Mutations in a nanobody designed against POP5

The target was ribonuclease P/MRP protein subunit POP5 from Taphrinales.

Target sequence: MVRLKNRYILFEVLHPSTEVLSISQRQLVDMLRDEVALNFGKHGSGLLASSLHLKYYSSMTGRGILQADRAHYRLAWAALTYLKLPGQHRVSNEAIGPVIKVLGISGTIRKAEERLISVDQHQLFIQG

Starting nanobody, numbered sequentially: EVQLVESGGGLVQAGGSLRLSCVASGITISYDNMAWYRQPPGNERDWVATIIRDMIFYADSVKGRFTVSRDNAKNTLYLQMNSLEPEDTATYYCWDRDNRIWGQGTLVTVSS

The two are predicted to dock like this:
Amino acid sequence: MVRLKNRYILFEVLHPSTEVLSISQRQLVDMLRDEVALNFGKHGSGLLASSLHLKYYSSMTGRGILQADRAHYRLAWAALTYLKLPGQHRVSNEAIGPVIKVLGISGTIRKAEERLISVDQHQLFIQG
Amino acid sequence: EVQLVESGGGLVQAGGSLRLSCVASGITISYDNMAWYRQPPGNERDWVATIIRDMIFYADSVKGRFTVSRDNAKNTLYLQMNSLEPEDTATYYCWDRDNRIWGQGTLVTVSS
């Protein structure tokens, strides 16, 4: 019997200072699967086909949790890191517009949720 | 006018080694995202390996036998292929994700 283990990637969509980028959960998942195909071909897409899930995403905060299996989560991590968002482009070697920042990687959904809460509490403290 | 040119292919016996090169011109190759693919005779193009910044990923079929490296001074991507098997016979292509361009390919034939 094979015991399935997952990794949970906590991330944030960083917006330009005064803009709010609205990306639905479905759009983000579709873009992520396309990015996997661009970077790793049909092979990479097949490895993540059943294990890649967006467990949480808030368009209000831009923060989310992406699930992938332990064996292949680095492919999902890379795809998330290099994902080109609407309005993003490069000038020289610098990305302009919204970008994705990975905040941490956890072995359980509970740890990822705890880190998300910690990030939210820190942001409220700074604003307060 | 961006071009990728692969070289280093040829005929080799099973168990042997080859080193492929991919030279870029007309652009600064981004360290960030380049890959090797291969197309076996009569089949579709398959992913082999990807280098993204300091991360390197391999298809399961080549892991442990193939190694990707890059020489920034020469604007060149390399694929070191060891312990070659007849199933590795293919035309090998390099791919630049950011510019979305393919090289022209170099044929590798592995005889049993």
């Amino acid at each position: 019997m094979v015991r399935l283990k997952n990794r949970y990637i906590l991330f944030e969509v960083l917006h330009p200072s005064t803009e709010v980028l609205s990306i639905s959960q479905r759009q983000l998942v579709d873009m992520l699967r396309d990015e996997v195909a661009l970077n790793f071909g049909k092979h990479g897409s097949g490895l993540l086909a059943s294990s890649l899930h967006l467990k949480y995403y808030s368009s209000m905060t831009g923060r989310g949790i992406l699930q992938a299996d332990r064996a292949h989560y680095r492919l999902a991590w890379a795809a998330l890191t290099y994902l080109k968002l609407p309005g993003q482009h490069r000038v020289s070697n610098e990305a302009i517009g919204p970008v994705i920042k990975v905040l941490g990687i956890s072995g359980t959904i509970r740890k990822a949720e705890e880190r998300l809460i910690s990030v939210d509490q820190h942001q409220l403290f700074i604003q307060g | 006018e961006v071009q990728l040119v692969e070289s280093g292919g040829g005929l080799v016996q099973a168990g042997g080694s080859l080193r492929l090169s991919c030279v870029a011109s007309g652009i600064t190759i981004s360290y960030d995202n380049m890959a090797w693919y291969r197309q076996p005779p009569g089949n579709e193009r398959d992913w082999v390996a990807t280098i993204i910044r300091d991360m390197i990923f391999y298809a399961d079929s080549v892991k442990g036998r193939f190694t990707v490296s890059r020489d920034n001074a020469k604007n060149t991507l390399y694929l070191q292929m060891n312990s070659l098997e007849p199933e590795d016979t293919a035309t090998y292509y390099c791919w630049d994700r950011d510019n979305r361009i393919w090289g022209q390919g170099t044929l590798v034939t592995v005889s049993s």

All structures and effects described here were computed, and none was measured.

Trial 1. N33P+R53M strengthened predicted binding. The starting nanobody could not be placed reliably on the target, whereas this variant could. Its Pro33, in CDR1, lay against target Tyr82, and Met53, in CDR2, against target Trp77, Ala78 and Tyr82. Nonpolar side chains probably suited this largely aromatic helical surface better than asparagine and charged arginine, although the two contributions could not be separated. The variant became the parent sequence.

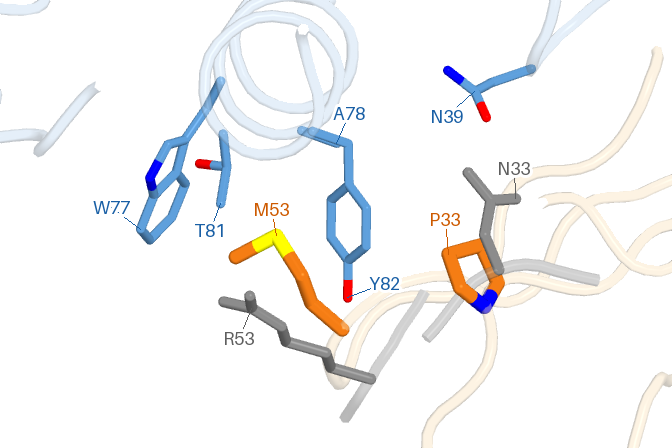
N33P+R53M near target Trp77, Ala78 and Tyr82, with old side chains in gray, new ones in orange and target residues in blue. Only one of the repeated predictions is pictured each time, with dashes for its possible hydrogen bonds; the text goes by what most predictions agree on, which may be fewer bonds.

Trial 2. With T50S+F57W, both in CDR2, predicted affinity fell sharply. Binder Thr50 had hydrogen-bonded to the backbone of target Asn39 and touched Phe40, while binder Phe57 had rested on target Phe40, Arg74 and Leu75. The variant had no well-defined binding mode. Serine lacks threonine's methyl group and tryptophan needs more room than phenylalanine, so either could have upset the fit around Phe40. The parent sequence was kept.

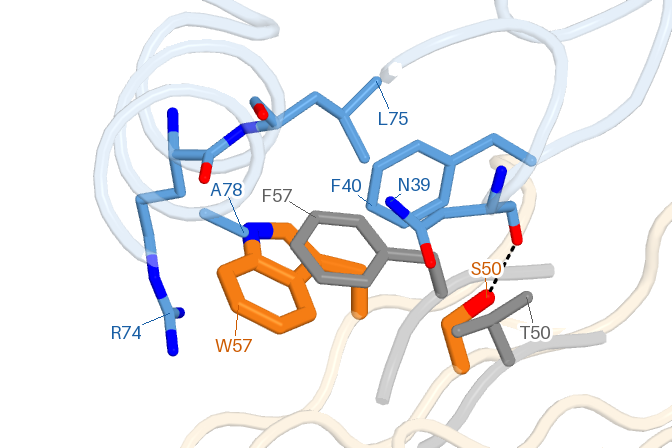
T50S+F57W with target Asn39, Phe40, Arg74 and Leu75.

Trial 3. The A59R variant was predicted to bind more tightly. Binder Ala59, in CDR2, had only grazed target His43, whereas arginine lay against it. The longer side chain probably filled space beside the histidine that a methyl group could scarcely reach. A59R was added to the parent sequence.

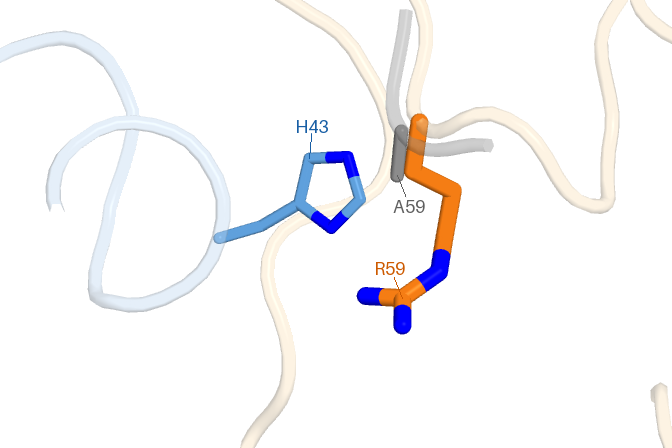
A59R beside target His43.

Trial 4. T50W was expected to hurt binding severely. The model no longer settled on a complex once binder Thr50, with its hydrogen bond to the target Asn39 backbone and its contact with Phe40, was replaced. A bulky indole presumably could neither fit so close to the target's main chain nor reproduce the hydroxyl's bond. Threonine was retained.

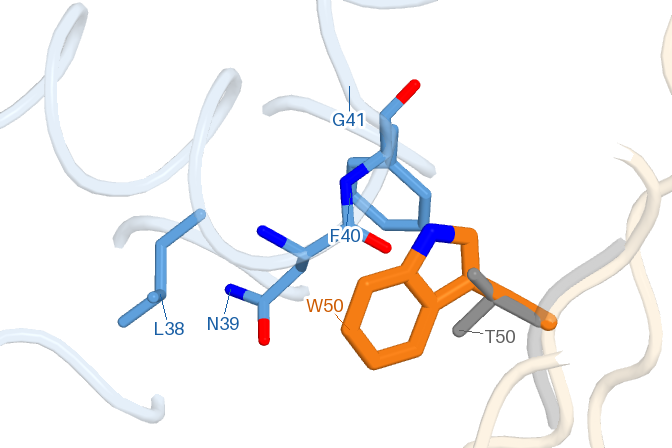
T50W laid onto the earlier design's pose, with target Leu38, Asn39, Phe40 and Gly41.

Trial 5. Predicted binding was far weaker with W95D. Binder Trp95, in CDR3, had covered target Leu38, and with aspartate no dependable orientation emerged. A short, charged side chain was probably a poor partner for leucine, offering little nonpolar surface and being costly to strip of water. The mutation was dropped.

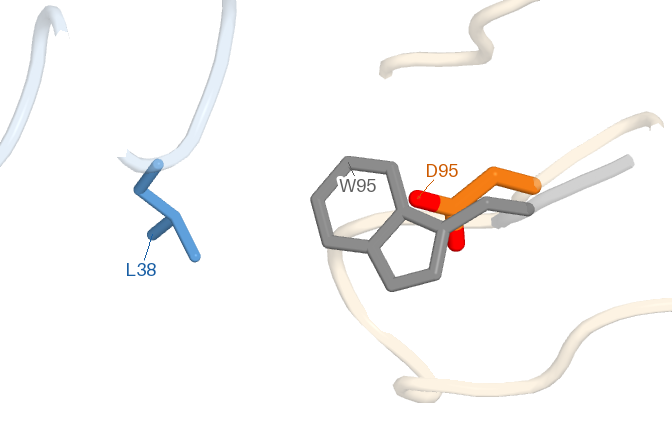
W95D next to target Leu38.

Trial 6. R97H, also in CDR3, made for a much weaker expected binder. Binder Arg97 had formed a salt bridge with target Glu35, hydrogen-bonded to Asn39 and the Tyr82 backbone, and leaned on Leu38 and Tyr82. The variant's placement was uncertain. Histidine is shorter and mostly uncharged at neutral pH, so it probably could not span these partners or pair as well with the glutamate. Arginine stayed.

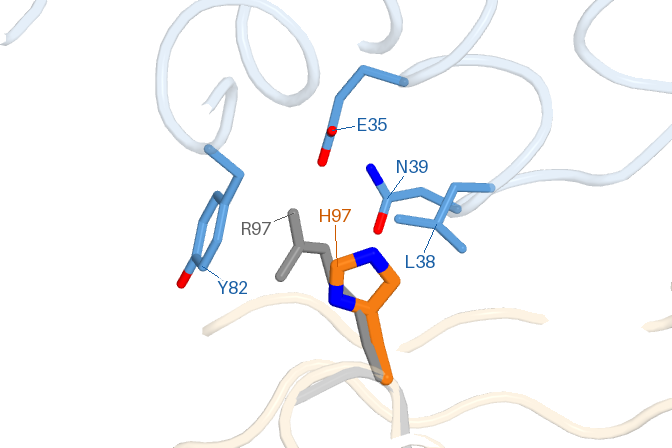
R97H laid onto the earlier design's pose, with target Glu35, Leu38, Asn39 and Tyr82.

Trial 7. P33T caused a steep fall in predicted affinity. Binder Pro33 had sat against target Tyr82, and the threonine variant yielded no convincing complex. Proline both restricts the backbone and stacks well on aromatic rings, and threonine may have failed to supply either property. The parent sequence was unchanged.

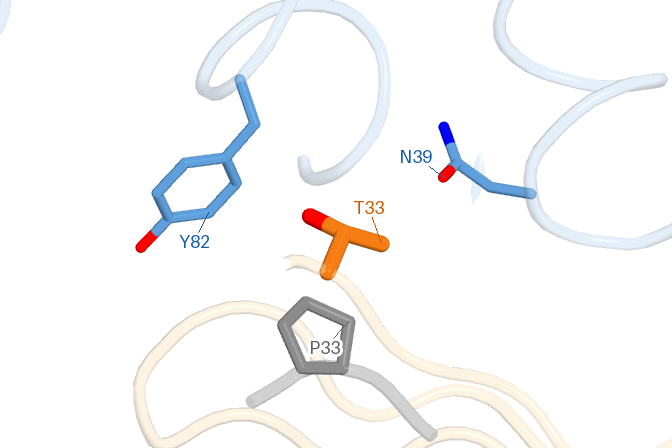
P33T near target Asn39 and Tyr82.

Trial 8. The T50I+F57P variant was predicted to bind far more weakly, and its position on the target was unresolved. Isoleucine removed the hydroxyl available for bonding to the target Asn39 backbone. Proline removed the ring that had met target Phe40, Arg74 and Leu75, and may also have distorted the CDR2 strand. Either change could have been responsible, and neither was kept.

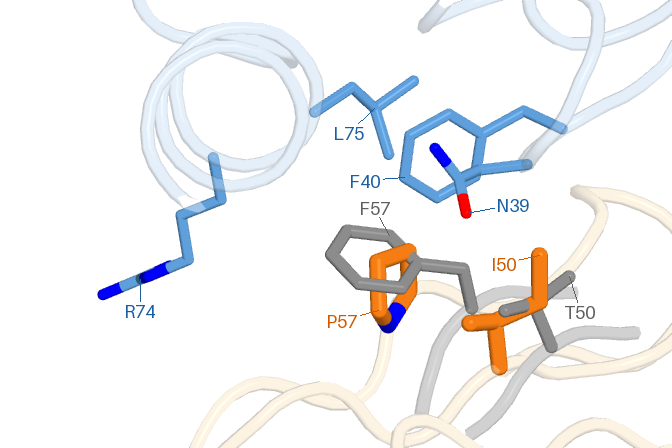
T50I+F57P with target Asn39, Phe40, Arg74 and Leu75.

Trial 9. Predicted affinity rose with D32N+F57L. Binder residue 32, in CDR1, did not consistently touch the target before or after, and Leu57 kept phenylalanine's partners, target Phe40, Arg74 and Leu75. Elsewhere, binder framework residue Asp46 gained contact with target Lys42 and hydrogen bonds to the backbone of Lys42 and His43. Binder Ile52 lost touch with target Phe40, as did binder Arg97 with target Leu38. The smaller leucine may have let the nanobody settle differently, but removing the charge at position 32 could also have mattered. Both mutations entered the parent sequence.

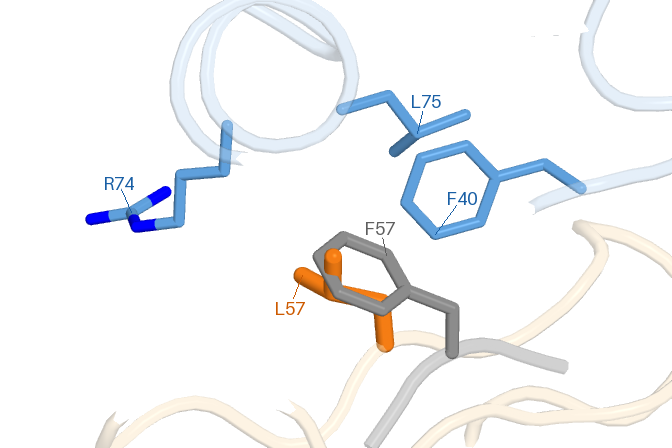
F57L among target Phe40, Arg74 and Leu75.

Trial 10. T28I+W95F was expected to hurt binding greatly. Binder Thr28, in CDR1, had made no lasting contact with the target, whereas Trp95 had rested on target Leu38. The variant could not be positioned with confidence. Shrinking the aromatic ring was the more direct explanation, although this pair alone could not exclude an effect of Ile28. Both were discarded.

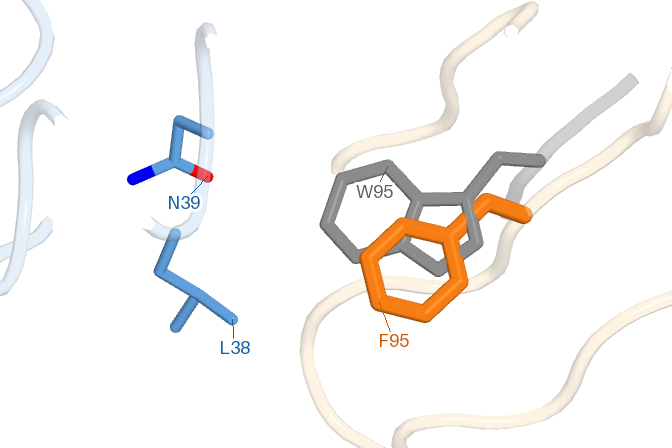
W95F near target Leu38 and Asn39.

Trial 11. Combining I56P+W95F also left predicted binding much weaker. Binder position 56, in CDR2, stayed clear of the target with either residue, and Phe95 did not maintain the contact with target Leu38. Binder Asp46 no longer nestled against target Lys42 and His43, and binder Met53 left target Trp77. A new hydrogen bond from binder Tyr37 to the target Asn39 backbone evidently did not compensate. The parent sequence stood.

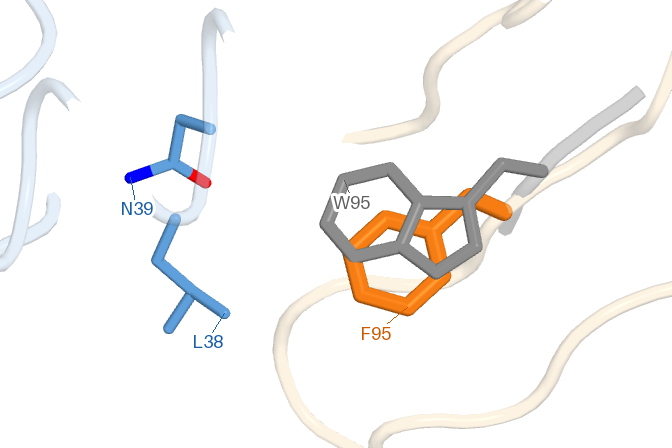
W95F with target Leu38 and Asn39.

Trial 12. W95F alone lowered predicted affinity sharply. The contact with target Leu38 was again lost, as were binder Asp46's hydrogen bonds to the target Lys42 and His43 backbone. Binder Tyr37 and Arg97 made new contacts with target Asn39, and binder Asp60 with target Leu47, suggesting a shifted interface. This mutation was therefore sufficient for a loss like those in trials 10 and 11, probably because tryptophan's larger ring was needed to reach Leu38. Trp95 was retained.

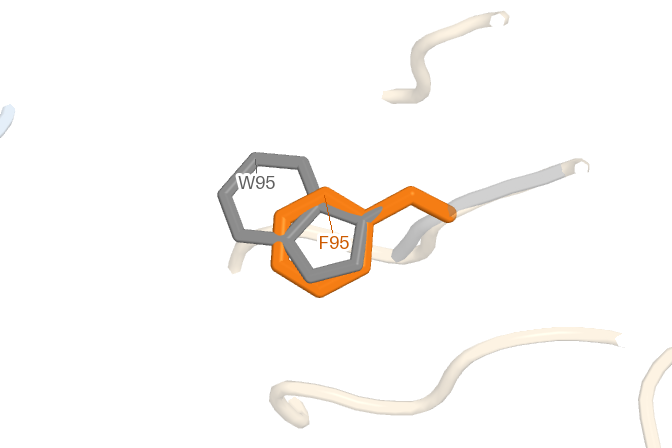
W95F with the old binder laid onto the new pose, where no target residue was close enough to be drawn.

Trial 13. The Y31S+W95F variant was expected to be a far weaker binder. Neither tyrosine nor serine at binder position 31, in CDR1, engaged the target persistently, and Phe95 again fell short of target Leu38. Because W95F alone had a large effect, little could be concluded about Y31S beyond its failure to rescue the design. Neither was carried forward.

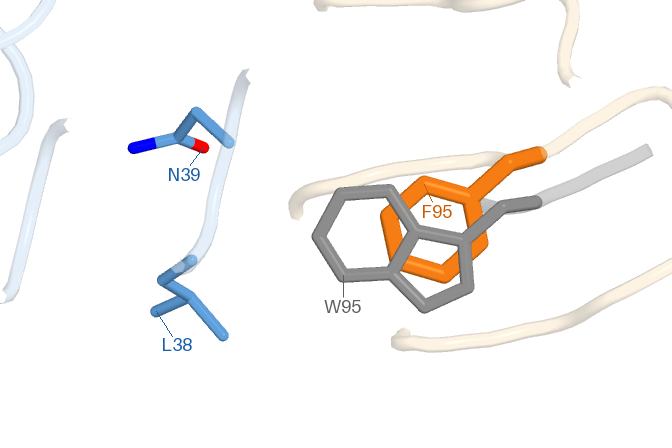
W95F shown with target Leu38 and Asn39.

Trial 14. T50Y+R59Y greatly weakened predicted binding. Binder Thr50 had engaged target Asn39 and Phe40, and binder Arg59 had by now added a hydrogen bond to its contact with target His43. Neither tyrosine held on to the target. Contacts also disappeared between binder Met55 and target Ala78, binder Leu57 and target Leu75, and the binder Asp60 backbone and target His43. Bulk at position 50 may have displaced CDR2, consistent with T50W, but R59Y was not isolated. The pair was rejected.

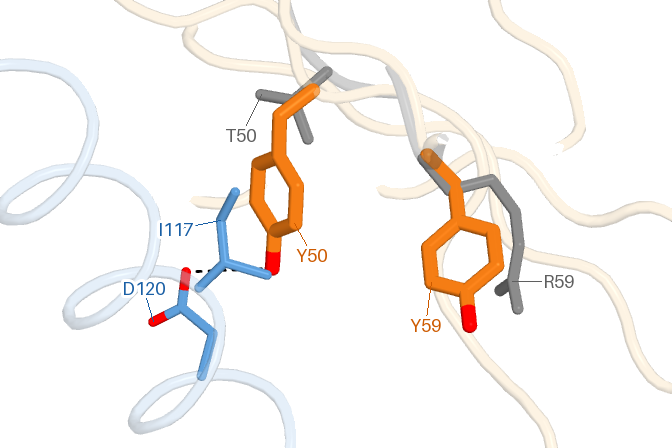
T50Y+R59Y with the old binder laid onto the new pose, alongside target Ile117 and Asp120.

Trial 15. With I52L+M53V, both in CDR2, the nanobody was predicted to bind more weakly. Binder Ile52 had touched target Ala78 and Tyr82, and leucine kept only Tyr82. Binder Met53 had stretched across target Trp77, Ala78, Thr81 and Tyr82, none of which valine reliably reached. Although binder Tyr37 gained a hydrogen bond to the target Asn39 backbone, reduced coverage of the helix probably outweighed it. The loss could not be assigned to one mutation, and both were left out.

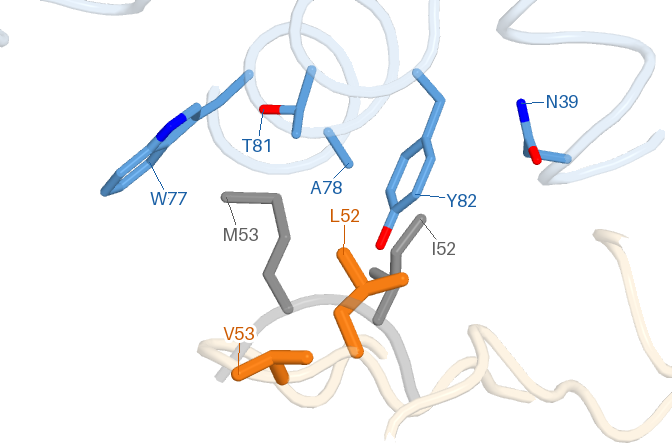
I52L+M53V near target Trp77, Ala78, Thr81 and Tyr82.

Trial 16. Predicted affinity dropped steeply with P33S. Serine still touched target Tyr82, but binder Asp46 lost its contact with target Lys42 and its hydrogen bonds to the Lys42 and His43 backbone. Together with P33T, this suggested that touching Tyr82 was not enough, and that proline's ring or rigidity helped orient the whole nanobody. Proline was kept.

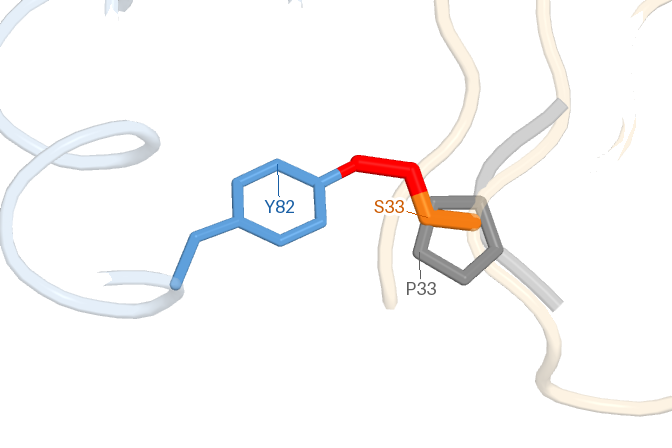
P33S beside target Tyr82.

The best design was the parent sequence from trial 9, carrying D32N+N33P+R53M+F57L+A59R. Its predicted binding was far stronger than that of the starting nanobody, although its modelled interface was only moderately certain.

Final sequence: EVQLVESGGGLVQAGGSLRLSCVASGITISYNPMAWYRQPPGNERDWVATIIMDMILYRDSVKGRFTVSRDNAKNTLYLQMNSLEPEDTATYYCWDRDNRIWGQGTLVTVSS

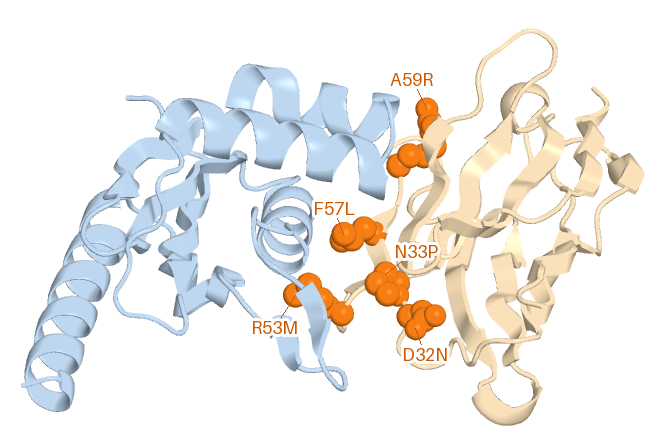
The final complex, with the target in pale blue, the binder in pale orange and side chains that differ from the start as orange spheres.

Overall, the predictions favored nonpolar coverage of the target helix from Arg74 to Tyr82: proline at binder position 33, isoleucine at 52, long, flexible methionines at 53 and 55, and leucine at 57, which also met target Phe40. Along the target stretch from Glu35 to Phe40, they favored a small hydroxyl-bearing threonine at binder position 50, the full tryptophan ring at 95 for target Leu38, and a long, positive arginine at 97 for target Glu35 and Asn39. Target His43 was better served by arginine than by alanine at binder position 59. Binder framework residues Tyr37, Glu44, Asp46, Trp47 and Asp60 completed the modelled interface, including a salt bridge from Glu44 to target Lys42, but were never varied.

The predictions argued against serine or threonine at binder position 33, a bulky ring at 50, and smaller side chains at 95 or 97. Every variant that replaced Thr50 fared much worse, and the pairing of Leu52 with Val53 was also disfavored.